# Mutating a minibinder against a Hint domain protein

The target was a Hedgehog/Intein (Hint) domain-containing protein from Paracoccaceae.

Target sequence: MTDPFATAPQAGVHVLHGLGAALPPGTEILTLAGALPAEALYPGERVITRDAGAQPLLEITRHTVAADMRFIHVSRDALGGKPTRDLLLPATQPVLLRDWRAQAMFGTPSARVALSRLVDGEHLRWSDARPAALLSLRFRREHVIYADGLEVMSAHA

Starting binder sequence: MTEEEKREKYKRAIKSWVKFLESQKKDLQEAEMPEESKEKVKNFIKEIDEMIEELKKMDGDGVYDVPDEIAGKLSKIDNKADEIKAEHFRRQ

This is the structural model for those sequences.
């Protein structure tokens, strides 16, 4: 019999075609200049990160939405009092989970987890709605940033 | 940018930071915490309140430059809050 790790890519990998971490236009990002819509940011903007203070944005890239991307409607306050408004986010977007779910699901006070793993059919729901574009925000390394108050991972370096 | 535009941008930035800090304070106030952590939580809320008051003073001081140390203070408060929550979960 083959190694289970070698033969389970389909079971362990529902490859989400897309960027991983990306946000629709209009998502407000907390910066030293206040909360700004993601499309208003530019390289060098000092973005407030949870893990490393203010960090300079290196790159912002606008992407078209691939046909196979899935989206999740995240209700206001769905995750520990965040986000501060309803968001439509890619299912692949990792978030920093810090509420009761982290202990219940992972046995830890916090966890980084893709939104697809948090779908409950009520507060986080699969959605047929699609944004017109997605914006990836890249720093020297991956950081936790504040997107309408929701703690999300930035794009990979 | 005109002086009025700089002033309004600065005011909006301060308002955004205050709103963010008030949200973090509310999270701490609504969290269920063990009795032994309540004094630490009270002290962190006091630190947040002091930062809010500092930011409000900046709004009225005629200065239009964003202070670099704000982000460090925010990160420090969040990390302390996380440590308190981690202690709470470990004790359950």
């Amino acid at each position: 019999m083959t190694d289970p790790f070698a033969t389970a890519p389909q079971a362990g990998v529902h490859v989400l075609h897309g960027l991983g971490a990306a946000l629709p236009p209009g998502t407000e990002i907390l910066t030293l200049a206040g909360a700004l819509p993601a499309e208003a940011l530019y390289p060098g903007e000092r973005v407030i990160t949870r893990d490393a203070g203010a960090q300079p944005l290196l790159e912002i890239t606008r992407h078209t939405v691939a046909a196979d991307m899935r989206f999740i409607h995240v209700s206001r306050d769905a995750l520990g009092g965040k986000p501060t408004r309803d968001l439509l986010l890619p299912a692949t977007q990792p978030v920093l989970l810090r509420d009761w779910r982290a202990q219940a699901m992972f046995g830890t006070p916090s966890a980084r987890v893709a939104l697809s793993r948090l779908v409950d059919g009520e507060h986080l729901r699969w959605s047929d709605a699609r944004p017109a574009a997605l914006l990836s925000l890249r720093f020297r390394r991956e950081h936790v940033i504040y997107a309408d108050g929701l703690e999300v991972m930035s794009a990979h370096a | 940018m005109t002086e009025e535009e700089k002033r309004e941008k600065y005011k909006r930035a301060i308002k955004s930071w205050v709103k963010f800090l008030e949200s973090q304070k509310k999270d701490l106030q609504e969290a269920e915490m063990p009795e032994e952590s309540k004094e630490k939580v009270k002290n962190f809320i006091k630190e947040i309140d002091e930062m809010i008051e500092e930011l409000k003073k900046m709004d009225g001081d005629g200065v239009y430059d964003v202070p670099d140390e704000i982000a460090g203070k925010l990160s420090k408060i969040d990390n302390k809050a996380d440590e308190i929550k981690a202690e709470h979960f470990r004790r359950q």

Every structure and binding outcome here is a computed prediction, untested by experiment.

## 1. F20M and S75D

In the starting binder, F20 in helix 1 lay against the target's L30 and Y146, while S75 in helix 3 hydrogen-bonded to the backbone of target R50. Predicted engagement waned sharply with F20M and S75D, and the starting design stayed.

The variant could not be placed reliably on the target. Losing an aromatic ring or pushing a charge against the target's backbone could each have been responsible.

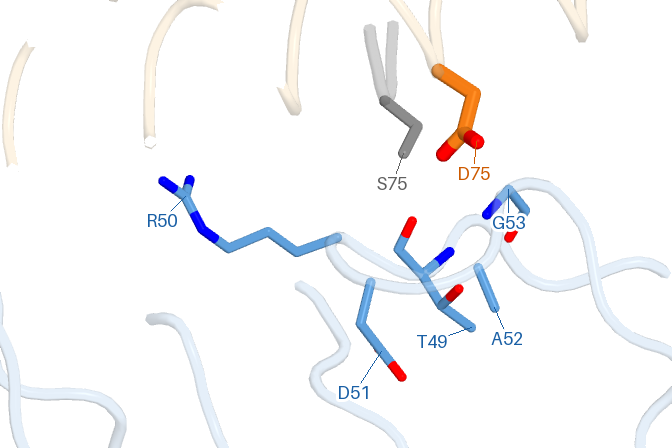
S75D beside target residues T49 to G53, with the variant laid onto the earlier pose (old side chain gray, new one orange, target blue). These views use one predicted model apiece and draw its polar contacts as dashes; a bond that most other predictions lack is treated as absent in the text.

## 2. S23D and R90K

The binder's S23 grazed target K82, and its R90 had no lasting contact. Predicted binding held with S23D and R90K, and neither was kept.

D23 only brushed target T84, and K90 remained unengaged, so both positions seemed peripheral.

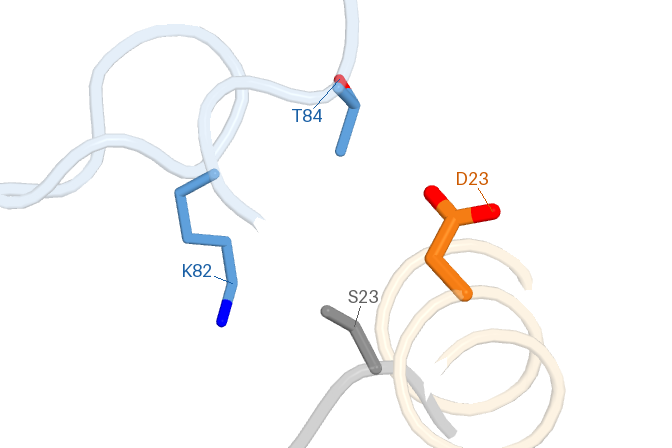
S23D with target K82 and T84.

## 3. R12K and D68E

The binder's R12 made no consistent contact, while D68 in helix 3 formed a salt bridge with target R46. R12K with D68E was a large predicted improvement and became the best design so far.

E68 kept the bridge and also reached the target's L32 and A54, while K12 stayed off the interface. Elsewhere, binder V66 gained a backbone hydrogen bond to target L32, and binder D27 replaced D82 as the partner of target R98. Glutamate's extra reach may have helped, but the pair was not separated.

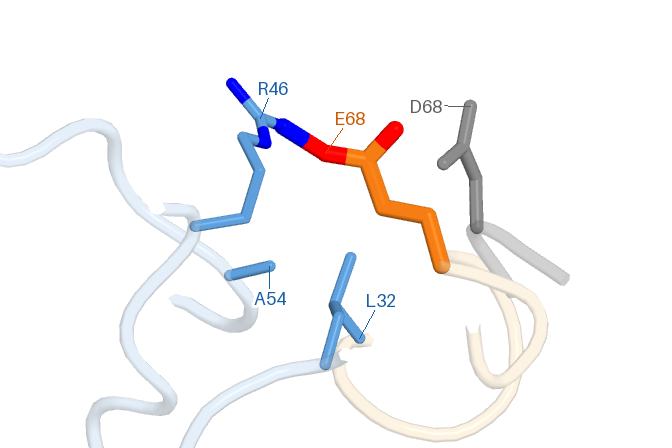
D68E with target L32, R46 and A54.

## 4. N79I and F89Y

In the binder's helix 3, N79 lightly touched target R50 and D51, and F89 rested on target Q103, G107 and P109. Our model estimated that N79I with F89Y diminished binding, so both were dropped.

I79 only skimmed R50, and Y89 kept Q103 and P109 but lost G107. The new D27 bridge and V66 hydrogen bond disappeared too. Isoleucine may have been a poor neighbor for this charged loop, though neither mutation was tested alone.

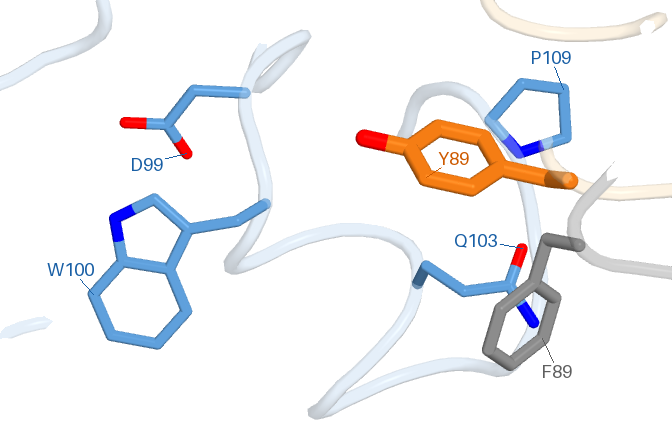
F89Y with target D99, W100, Q103 and P109, the old binder laid onto the new pose.

## 5. F20H and D27E

The binder's F20 sat on target L30 and Y146, and D27 formed salt bridges with target K82 and R98. With F20H and D27E, modelled engagement fell steeply, and the variant was discarded.

H20 touched the same residues, and E27 kept its bridges while adding target G80, although binder E68 slipped off L32 and A54. These contacts hardly explained so large a drop. Both variants that replaced F20 fared very poorly, hinting that the patch suited a large, nonpolar ring, but each carried another mutation.

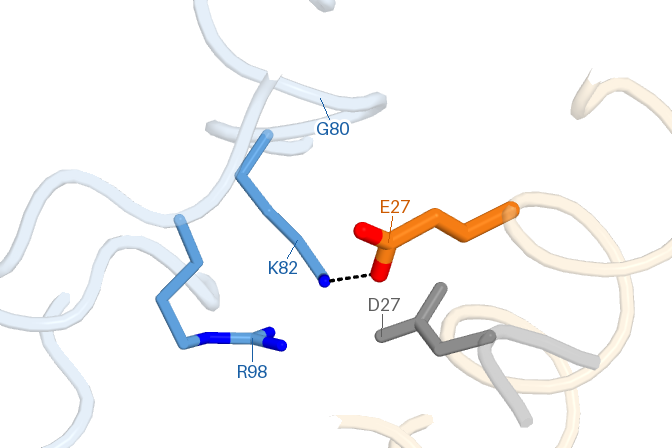
D27E with target G80, K82 and R98.

## 6. D78N and F89Y

The binder's D78 formed a salt bridge with target R50 and a hydrogen bond with target Y146, while F89 lay over Q103, G107 and P109. Predicted binding improved with D78N and F89Y, making this the best design so far.

N78 still leaned on R50 but gave up both polar interactions. Y89 touched Q103, T108 and P109, and binder S75 gained a hydrogen bond to the backbone of target A52. The charge at 78 was apparently dispensable. Because F89Y had also appeared in a weaker variant, its partner mutation seemed to matter.

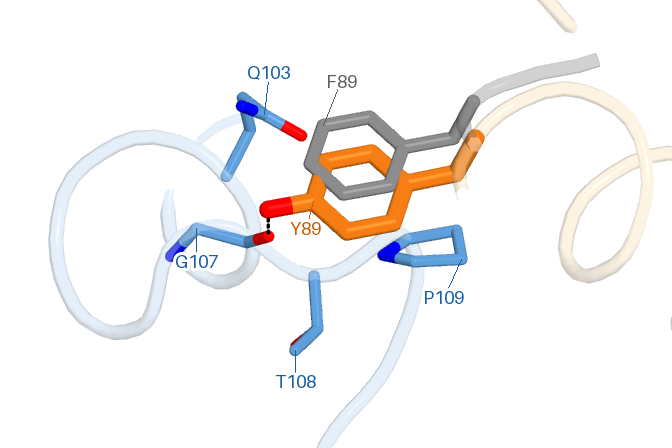
F89Y with target Q103, G107, T108 and P109.

## 7. G72A and Y89R

The binder's G72 just reached target G53, and Y89 covered target Q103, T108 and P109. G72A with Y89R was a neutral change in the predictions and was not adopted.

A72 remained marginal. R89 kept P109 and hydrogen-bonded to Q103 and the G107 backbone, perhaps making up for the lost ring.

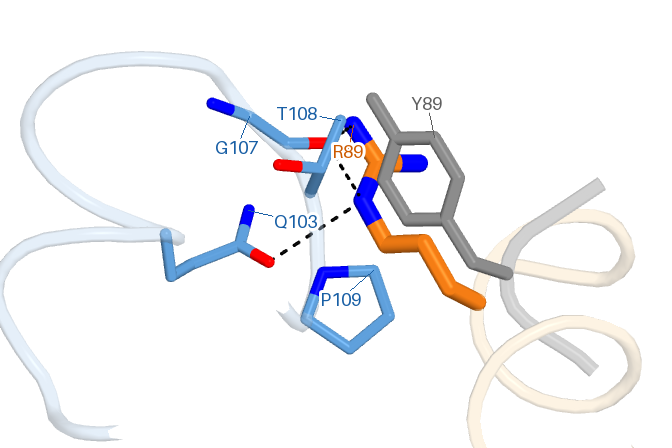
Y89R with target Q103, G107, T108 and P109.

## 8. E68V

The binder's E68 touched target L32 and A54 and paired with R46. Our model estimated that E68V left binding about the same, and glutamate stayed.

V68 retained only L32. Removing the salt bridge at no clear cost suggested that it contributed little, as is common for ion pairs exposed to water.

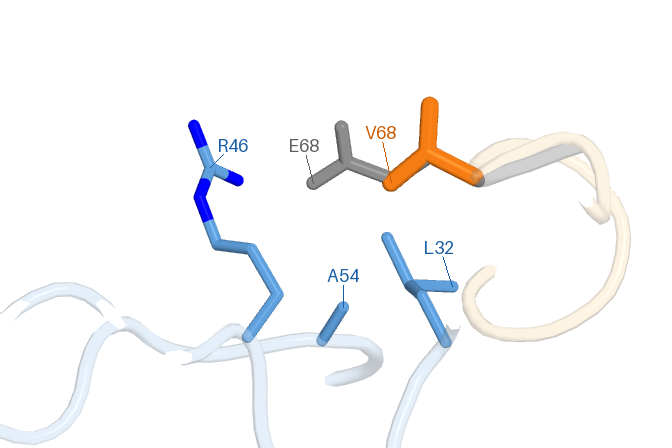
E68V with target L32, R46 and A54.

## 9. A13R and E68Q

The binder's A13 in helix 1 sat against target A33, and E68 spanned L32, R46 and A54. Predicted engagement persisted essentially unchanged with A13R and E68Q, and neither was carried forward.

R13 added a hydrogen bond to the A33 backbone, while Q68 only grazed glutamate's former partners. A gain may have offset a loss, or both positions may simply have been tolerant.

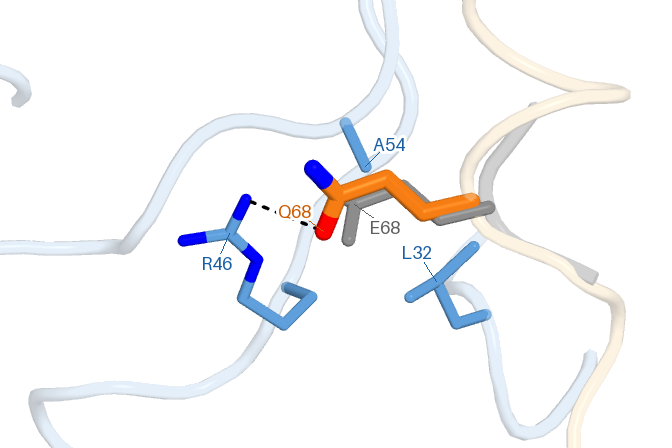
E68Q with target L32, R46 and A54.

## 10. P67L

The binder's P67, early in helix 3, made only glancing contact with target L32. Computed binding improved with P67L, which became the best design so far.

L67 settled against L32. The binder also gained contacts from Y64 to target A33 and from S75 to target D51, plus a hydrogen bond from N78 to the R50 backbone. This lone mutation earned the credit, probably by covering an exposed hydrophobic side chain, though removing proline may also have eased the helix into place.

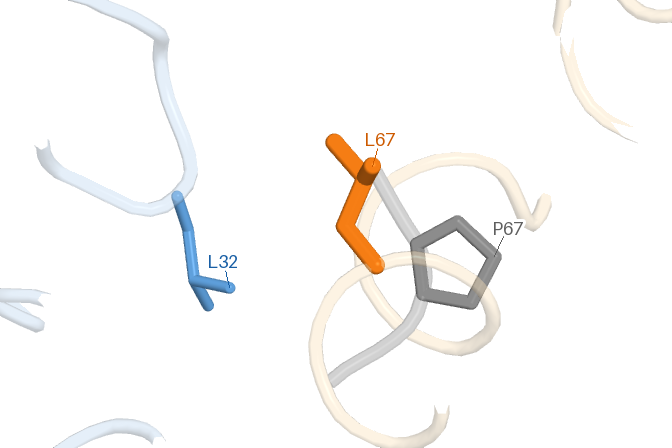
P67L with target L32.

## 11. S16Q and D82E

The binder's S16 touched target G34 and hydrogen-bonded to the A35 backbone, while D82 paired with target R50. S16Q with D82E came out neutral in the model and was set aside.

Q16 kept the hydrogen bond, and E82 traded the salt bridge for a hydrogen bond to target S110. Again, an ion pair appeared replaceable.

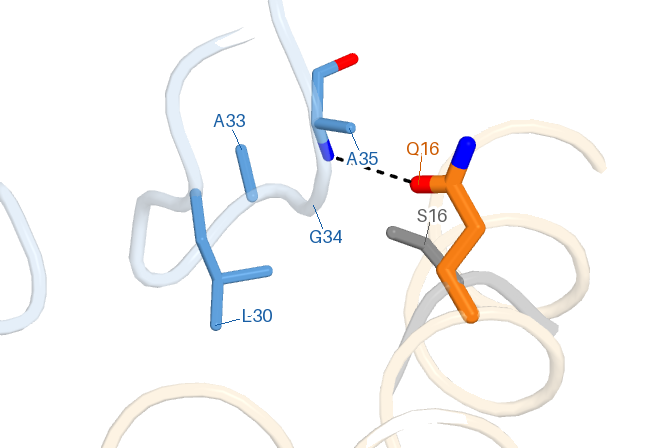
S16Q with target L30, A33, G34 and A35.

## 12. E68D

The binder's E68 now touched target L32 and bridged to R46. Our model estimated that returning to aspartate with E68D did not appreciably change binding, so E68 remained.

D68 made the same contacts. This cast doubt on crediting glutamate alone for the third variant's gain, although L67 and other mutations had arrived since.

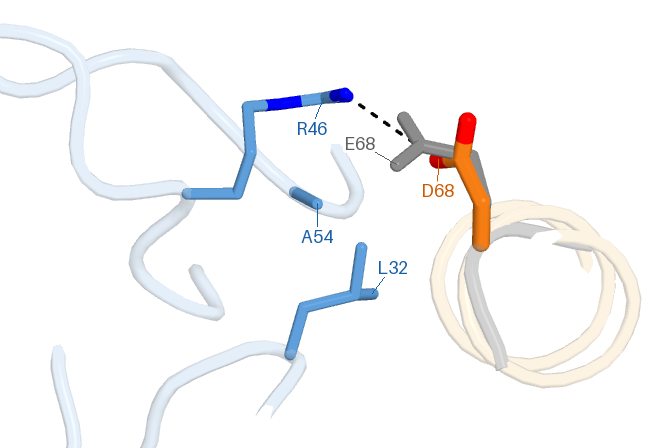
E68D with target L32, R46 and A54.

## 13. N78M

The binder's N78 lay along target R50 and hydrogen-bonded to its backbone. Modelled engagement stayed level with N78M, and asparagine was retained.

M78 lost the hydrogen bond but still rested on R50. Arginine's long carbon stem can accept nonpolar neighbors, which may explain why either neutral residue served.

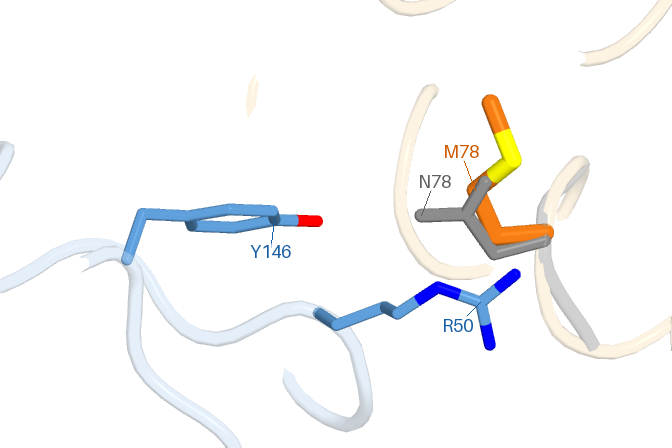
N78M with target R50 and Y146.

## 14. A86E and Y89L

The binder's A86 skimmed target P109, while Y89 lay across Q103, G107, T108 and P109 and hydrogen-bonded to the G107 backbone. Predicted binding held with A86E and Y89L, and neither was kept.

E86 stayed at the margin, and L89 touched only T108 and P109. Every residue tried at 89 reached P109, so that contact may have mattered more than the ring.

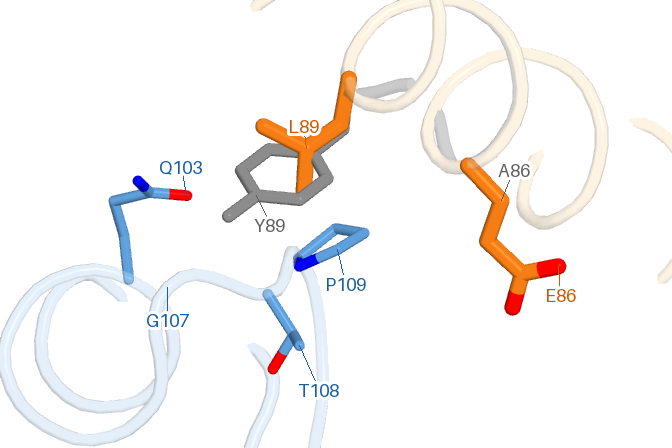
Y89L and A86E with target Q103, G107, T108 and P109.

## 15. Y64A and G72R

The binder's Y64 rested on target A33, and G72 brushed target G53. Y64A with G72R was predicted to be neutral and was not adopted.

A64 just grazed L32, and R72 made little contact. Binder Y10 moved onto A33, possibly compensating for the missing tyrosine.

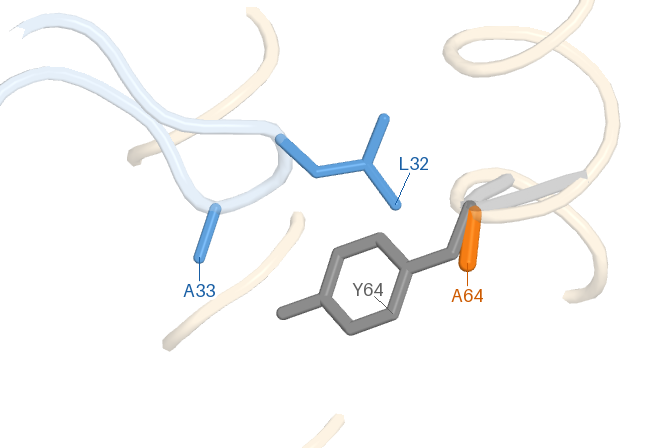
Y64A with target L32 and A33.

## What this target wants

The best design overall was the tenth variant, carrying R12K, P67L, D68E, D78N and F89Y. Its interface was confidently modelled, and its predicted binding far exceeded that of the starting design.

Final binder sequence: MTEEEKREKYKKAIKSWVKFLESQKKDLQEAEMPEESKEKVKNFIKEIDEMIEELKKMDGDGVYDVLEEIAGKLSKINNKADEIKAEHYRRQ

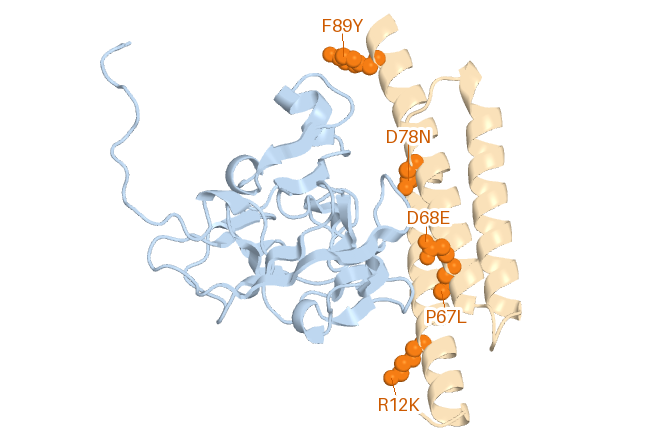
The final complex, with the target pale blue, the binder pale orange and the side chains changed from the start as orange spheres.

The predictions favored hydrophobic cover for the target's L30, L32 and Y146. The clearest evidence was leucine at binder position 67, against L32. Binder W17, never mutated, also touched L32 along with I48, while F20 covered L30 and Y146.

Along the target's T49 to G53 loop, the favored design used neutral polar residues, with binder S75, N78 and N79 hydrogen-bonding to the backbone, although methionine also served at 78. Binder D27 paired with target K82 and R98, but the salt bridges from positions 68, 78 and 82 appeared expendable. Position 89 accepted tyrosine, arginine or leucine against target P109.

The predictions argued for caution over replacing F20, lengthening D27, charging position 75 or putting isoleucine at 79, though each of those warnings came from a double mutant.